Scientist: The target is the acyl-coenzyme A thioesterase PaaI from Bacillales, with this sequence: MKQIPDEKSLHLQHYKQICEKLADDPFARFLGIRLVDLGPGTATAEVEVDGRLLNAHGTTHGAVIFALADVVFAAASNSYGKVSVALSMNIGFLAASGFGARLRATAIEEKKGNRTAWYRITVESDTEVVALLDALAYRKSEYIIPIEE

The starting minibinder is: QKDKEATERMKRMLDQMQQTSDRAREYYQRRSAESGGGDPQDAAALQYLDDLGDDLDEVEDELYADEPGYENFEDDTEEERKRKRRERRRRRQQ

A model of the two together, with the target as the first chain:
Amino acid sequence: MKQIPDEKSLHLQHYKQICEKLADDPFARFLGIRLVDLGPGTATAEVEVDGRLLNAHGTTHGAVIFALADVVFAAASNSYGKVSVALSMNIGFLAASGFGARLRATAIEEKKGNRTAWYRITVESDTEVVALLDALAYRKSEYIIPIEE
Amino acid sequence: QKDKEATERMKRMLDQMQQTSDRAREYYQRRSAESGGGDPQDAAALQYLDDLGDDLDEVEDELYADEPGYENFEDDTEEERKRKRRERRRRRQQ
Repeated sequence: MKQIPDEKSLHLQHYKQICEKLADDPFARFLGIRLVDLGPGTATAEVEVDGRLLNAHGTTHGAVIFALADVVFAAASNSYGKVSVALSMNIGFLAASGFGARLRATAIEEKKGNRTAWYRITVESDTEVVALLDALAYRKSEYIIPIEE
Repeated sequence: QKDKEATERMKRMLDQMQQTSDRAREYYQRRSAESGGGDPQDAAALQYLDDLGDDLDEVEDELYADEPGYENFEDDTEEERKRKRRERRRRRQQ
């Protein structure tokens, strides 16, 4: 047995437990956000915009767009089972969306080290990019699920 | 070209985090000195900021690894390394 397991293998070995843990997000559930795909360092989530999610101008609330992005960032950064927390997130809002929009966010891992990982998140509404994010995660030695060695 | 733009965005985000961390450290250092150093909340905050600073230094080393002349000051004491990194940040922000 090697002293440091391959992280992609660890993700695959514990996939179901990791998925169940990451899908148990009360705030995401409150907003109607659904995690629809999870891979090693990647995640996709969706939300449908209803009246509860609109700002005073009748467009999708920026906080909802950020929350959707945060869900995929958390899922992607924790997808290896290690506890990962946000150090910084930067959002650029590029287009409006409104009632009935179907928003999809995708997180892709651009760089991963022992203690840090960097992610790019894209939020799309049907055919347009509505937001882009850069996010930096701090990776802890703890795990979000039981891991046996 | 696109990879270079992404890297420059990451460097700007790091700069912002380091500025915020440096300002927070100065605040708690001043608060601790004004109270005589006995408040455990100040000590806990400063310890957290030290840990965060170490993480940000690690990110800095990763982002600047390919820059000509970049120094991680590995031969210096911890205090000298942190001092040199703070001075470098000040020069960059001007």

Colleague: All structures and outcomes here are computed predictions, and none is an experimental measurement.

Scientist: What happens with Met10→Phe and Val59→His in the binder?

Colleague: That variant underperforms the starting design in silico. Met10, in the first helix, lies against the target's Glu110 and Trp118, while Val59, in the second, meets its Thr116 and Leu136. The variant cannot be placed reliably, so its contacts are unknown, but two rings may be hard to fit in these spots.

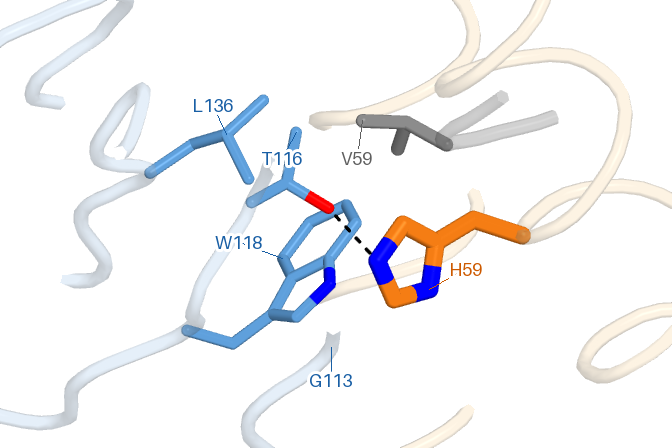
Val59→His near the target's Thr116, Trp118 and Leu136, with the old side chain gray, the new one orange and target residues blue. These views use one predicted model apiece and draw its polar contacts as dashes; the discussion ignores those that don't recur across predictions.

Scientist: And Met10→Val with Leu52→Phe?

Colleague: It underperforms the starting baseline, with no dependable binding mode. Short, branched valine may lack methionine's reach toward the target's Trp118. Leu52, in the second helix, only grazes the target's Leu87, but its replacement could also contribute.

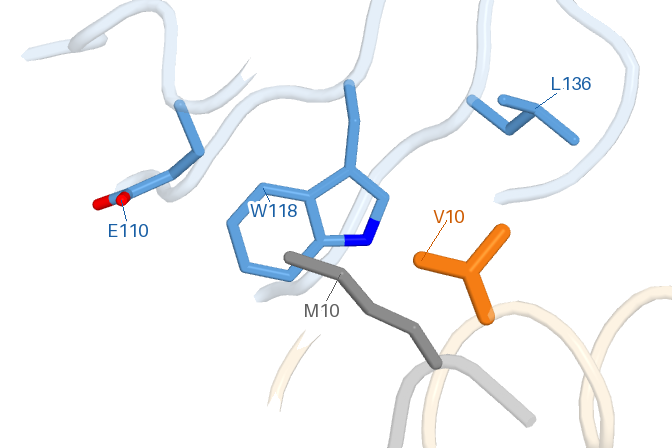
Met10→Val beside the target's Glu110, Trp118 and Leu136.

Scientist: How about Met13→Leu and Asp55→Pro?

Colleague: The variant performs about level with the baseline, though its placement is uncertain. Met13, in the first helix, spans the target's Ser88, Asn90, Trp118 and Asp134, and Asp55, in the second, touches its Tyr138. Leucine keeps the hydrophobic character, but proline usually disrupts helices, and the contacts don't explain the tie.

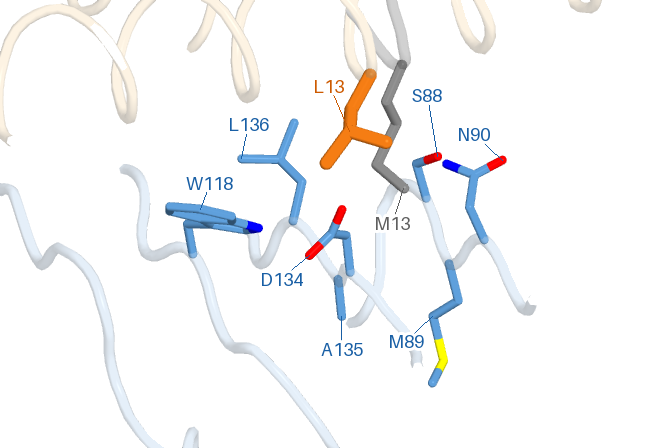
Met13→Leu among the target's Ser88, Asn90, Trp118 and Asp134.

Scientist: What do Arg9→Ala and Glu62→Gln do?

Colleague: Together they underperform. In the baseline, first-helix Arg9 forms a salt bridge with the target's Asp134, despite the like charge of its Arg120 nearby. Second-helix Glu62 hydrogen-bonds to the target's Thr116. No clear pose emerges, but alanine cannot form the bridge and neutral glutamine is a weaker acceptor, so either could be responsible.

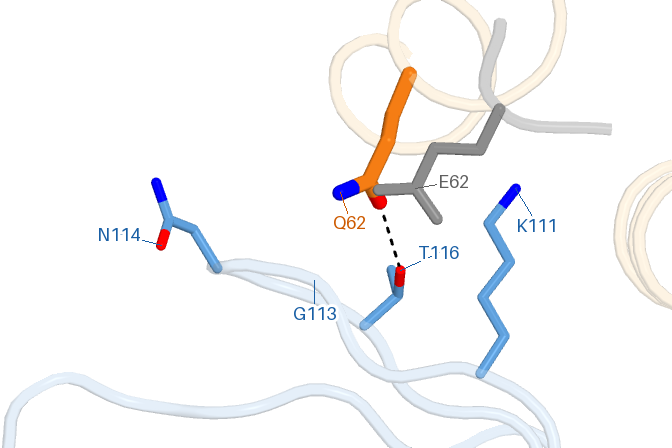
Glu62→Gln near the target's Gly113, Asn114 and Thr116.

Scientist: What about Asp55→Tyr with Arg81→Lys?

Colleague: This pair outperforms the baseline in silico and is carried forward. Tyr55 meets the target's Tyr138 as the aspartate did, and a ring probably suits that aromatic neighbor better. The binder's Glu58 gains contact with Tyr138 and its Glu62 with Asn114, while Met10 loses Glu110. Position 81, in the third helix, has no lasting target contact either way, so tyrosine is the likelier cause, though it isn't isolated.

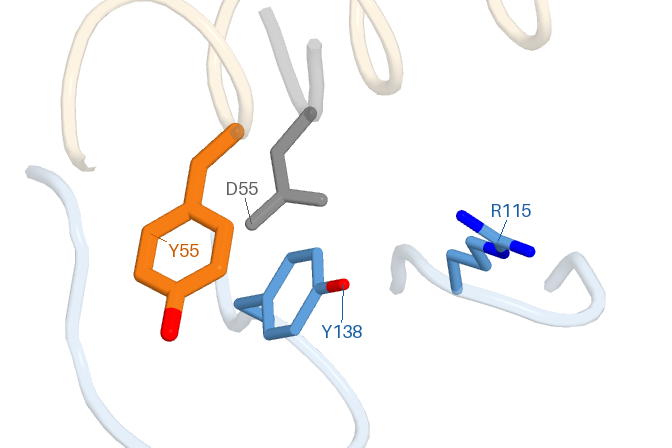
Asp55→Tyr beside the target's Arg115 and Tyr138.

Scientist: From there, what comes of Val59→Leu and Glu62→Tyr?

Colleague: The result underperforms by a wide margin. Val59 nestles against the target's Thr116, Trp118 and Leu136. Glu62 lies along its Gly113–Arg115 loop, hydrogen-bonding to the backbone of Asn114, Arg115 and Thr116, and to the Thr116 side chain. The new pose is unresolved, but tyrosine probably cannot reproduce that network, and leucine may crowd valine's site.

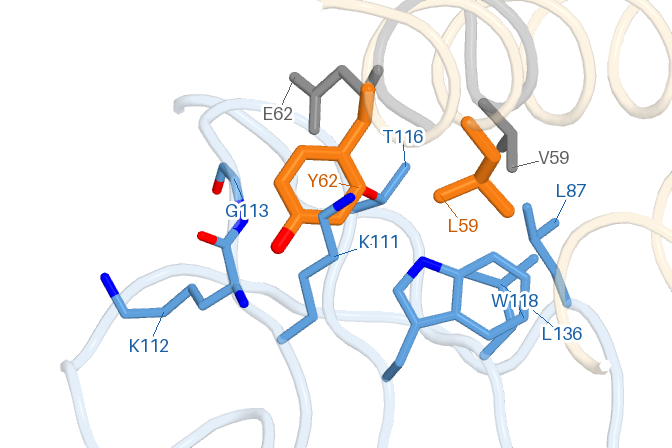
Glu62→Tyr and Val59→Leu overlaid on the earlier pose, near the target's Leu87, Gly113, Thr116, Trp118 and Leu136.

Scientist: And Tyr55→Glu with Glu62→Gln?

Colleague: That combination underperforms and has no trustworthy pose. It removes the ring next to the target's Tyr138 and the charge beside its loop. Backbone NH groups generally favor a carboxylate, which may explain why glutamine is an imperfect stand-in despite its similar shape.

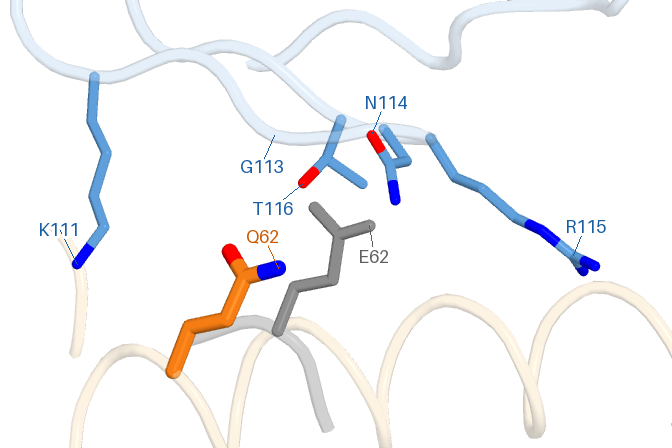
Glu62→Gln beside the target's Gly113, Asn114, Arg115 and Thr116.

Scientist: How do Glu62→Ala and Glu78→Asn fare?

Colleague: They underperform heavily, leaving the binder's position undetermined. Glu78, in the third helix, has no persistent contact with the target. The likelier cause is therefore alanine, which can make none of Glu62's side-chain hydrogen bonds to the target's loop.

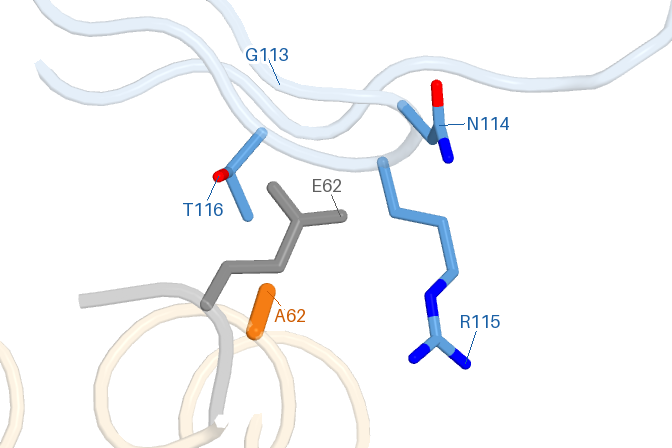
Glu62→Ala next to the target's Gly113 through Thr116.

Scientist: What if Met17→Asp, Tyr55→Asp and Glu62→Ala come together?

Colleague: The variant greatly underperforms the baseline, and the prediction settles on no pose. Met17, in the first helix, rests on the target's Leu87 and Ser88, where a charge would probably be unwelcome against the leucine. The ring at Tyr138 and the loop hydrogen bonds go too, so the blame can't be divided.

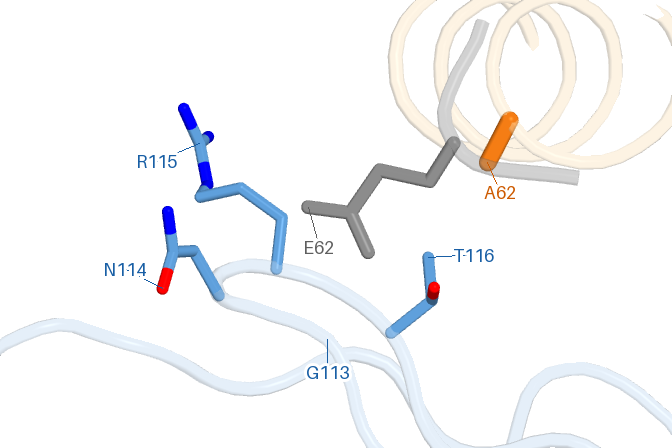
Glu62→Ala facing the target's Gly113, Asn114, Arg115 and Thr116.

Scientist: What about Val59→Phe and Leu63→Ile?

Colleague: In silico they underperform badly, with no reliable placement. Leu63, one helical turn beyond Val59, touches the target's Trp118, and isoleucine branches differently. Histidine, leucine and phenylalanine at 59 all appear in variants that underperform, suggesting limited room beside the target's Thr116 and Leu136, although each comes with another mutation.

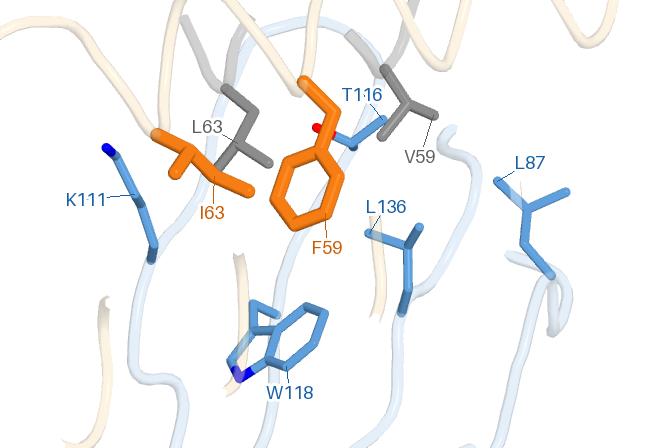
Val59→Phe and Leu63→Ile near the target's Leu87, Thr116, Trp118 and Leu136.

Scientist: And Met17→Ala with Tyr55→Asp?

Colleague: This one underperforms, and its binding mode is unclear. Alanine offers little to the target's Leu87 and Ser88, and aspartate covers less of its Tyr138 than a ring can. Lost nonpolar surface on both helices is a plausible reason.

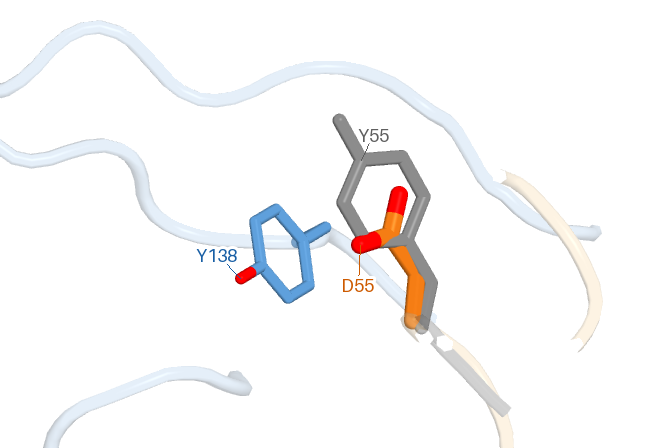
Tyr55→Asp overlaid on the earlier pose, beside the target's Tyr138.

Scientist: What happens with Arg9→His, Met13→Ile and Tyr55→Phe?

Colleague: They fall far short, underperforming with no credible pose. Baseline Arg9 bridges the target's Glu110 and Asp134, which shorter, mostly neutral histidine is unlikely to manage. Isoleucine is stiffer than Met13, which fits against the target's Ser88, Trp118, Asp134 and Ala135. Phenylalanine keeps the ring for Tyr138 but drops the hydroxyl. Any of these could matter.

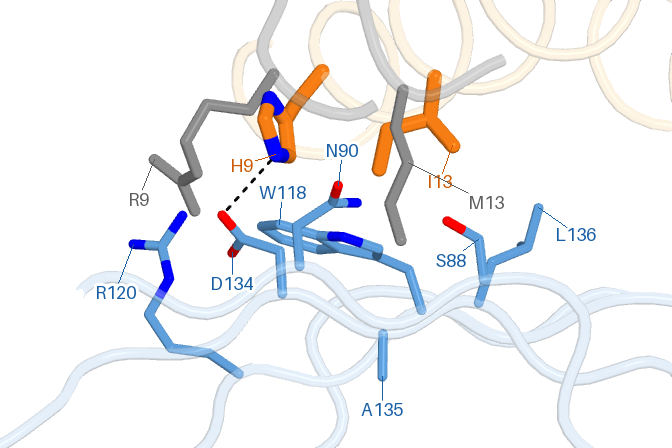
Met13→Ile and Arg9→His near the target's Ser88, Trp118, Arg120 and Asp134.

Scientist: How about Leu56→Ala and Phe73→Leu?

Colleague: The pair outperforms by a large margin and becomes the baseline. Neither position, 56 in the second helix or 73 in a loop, holds a steady target contact before or after, yet the pose shifts. The binder's Asp3 gains a salt bridge to Lys111, and its Ala6 meets Lys111 and Trp118. Meanwhile Arg9 loses its bridge to Glu110, and Met13 leaves Ser88 and Asp134. Smaller side chains may let the helices settle differently, but that is an inference.

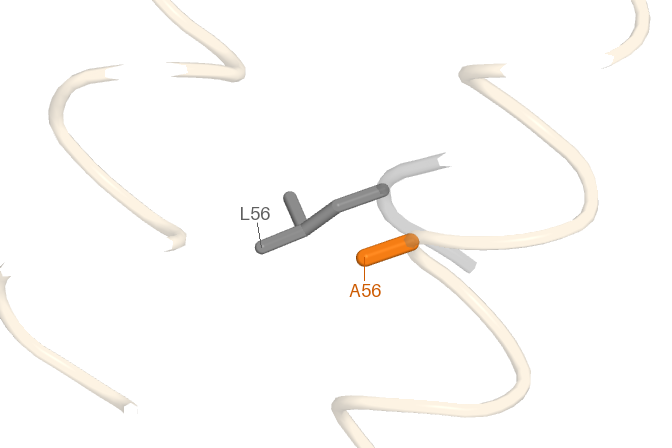
Leu56→Ala, with no target residue close enough to draw.

Scientist: And Asp51→Glu, Arg88→Leu and Arg90→Glu in the binder?

Colleague: That variant outperforms, so all three mutations are kept. Position 51 is in the second helix and the others in the third, and none touches the target consistently in either form. The contacts don't explain the gain. Better helix formation or a more negative charge, given the target's lysines and arginines at this site, might contribute.

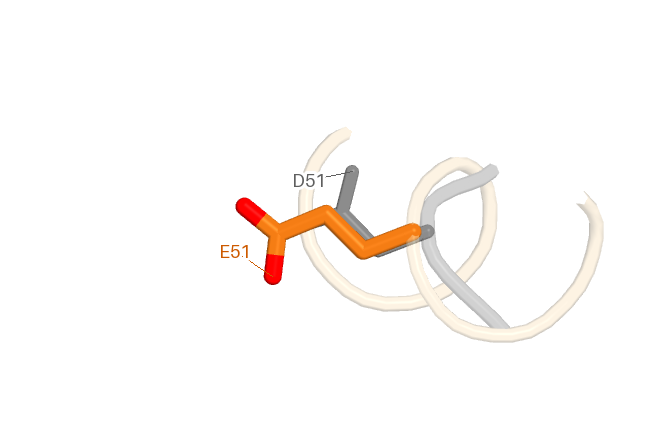
Asp51→Glu, with no target residue near enough to show.

Scientist: What do Arg9→Tyr, Glu58→Asp and Glu62→Lys give?

Colleague: They underperform severely, and no firm pose is found. Arg9 lies against the target's Trp118 and pairs with its Asp134, a salt bridge tyrosine cannot make. Second-helix Glu58 bridges to the target's Arg115 and hydrogen-bonds to its Tyr138, which shorter aspartate may not reach. Lysine at 62 would bring a positive charge to the loop backbone beside Arg115, where a carboxylate seems to belong.

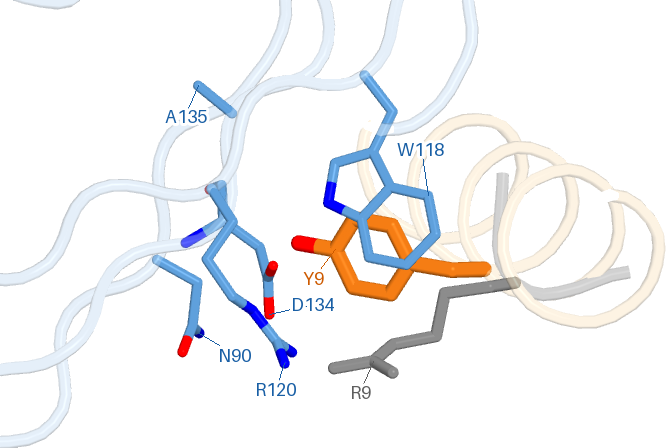
Arg9→Tyr overlaid on the earlier pose, near the target's Trp118, Arg120 and Asp134.

Scientist: Which design is best overall?

Colleague: The one carrying Asp51→Glu, Asp55→Tyr, Leu56→Ala, Phe73→Leu, Arg81→Lys, Arg88→Leu and Arg90→Glu. It far outperforms the start in silico and has a confidently predicted interface. Its sequence is: QKDKEATERMKRMLDQMQQTSDRAREYYQRRSAESGGGDPQDAAALQYLDELGDYADEVEDELYADEPGYENLEDDTEEEKKRKRRELRERRQQ

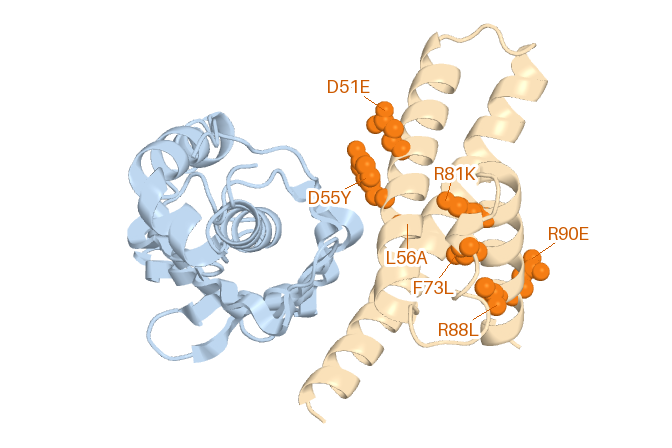
The final complex, with the target pale blue, the binder pale orange and side chains that differ from the start as orange spheres.

Scientist: So what does this target want from a binder?

Colleague: The predictions favor two helices covering the target's strands with nonpolar side chains. On the first, flexible Met10 and Met13 meet the target's Trp118 and Leu136, Leu14 adds to Leu136, and Met17 covers Leu87 and Ser88. On the second, compact Val59 fits against Leu87, Thr116 and Tyr138, with Leu63 also on Thr116. The ring of Tyr55 contacts the target's Val85, Leu87 and Tyr138, and the residue hydrogen-bonds to Lys140.

Around that patch, they favor complementary polar groups: the binder's Asp3 for Lys111, Arg9 for Asp134, Glu58 for Arg115 and Tyr138, and Glu62 for the backbone of Asn114 and Arg115. Smaller residues at binder positions 56 and 73 are favored as a pair, despite lying off the interface.

Every variant combines mutations, so the cautions are inferences. The predictions argue against replacing Glu62 or Arg9, enlarging Val59, shortening Met10 or Met17, and putting an acid at position 55.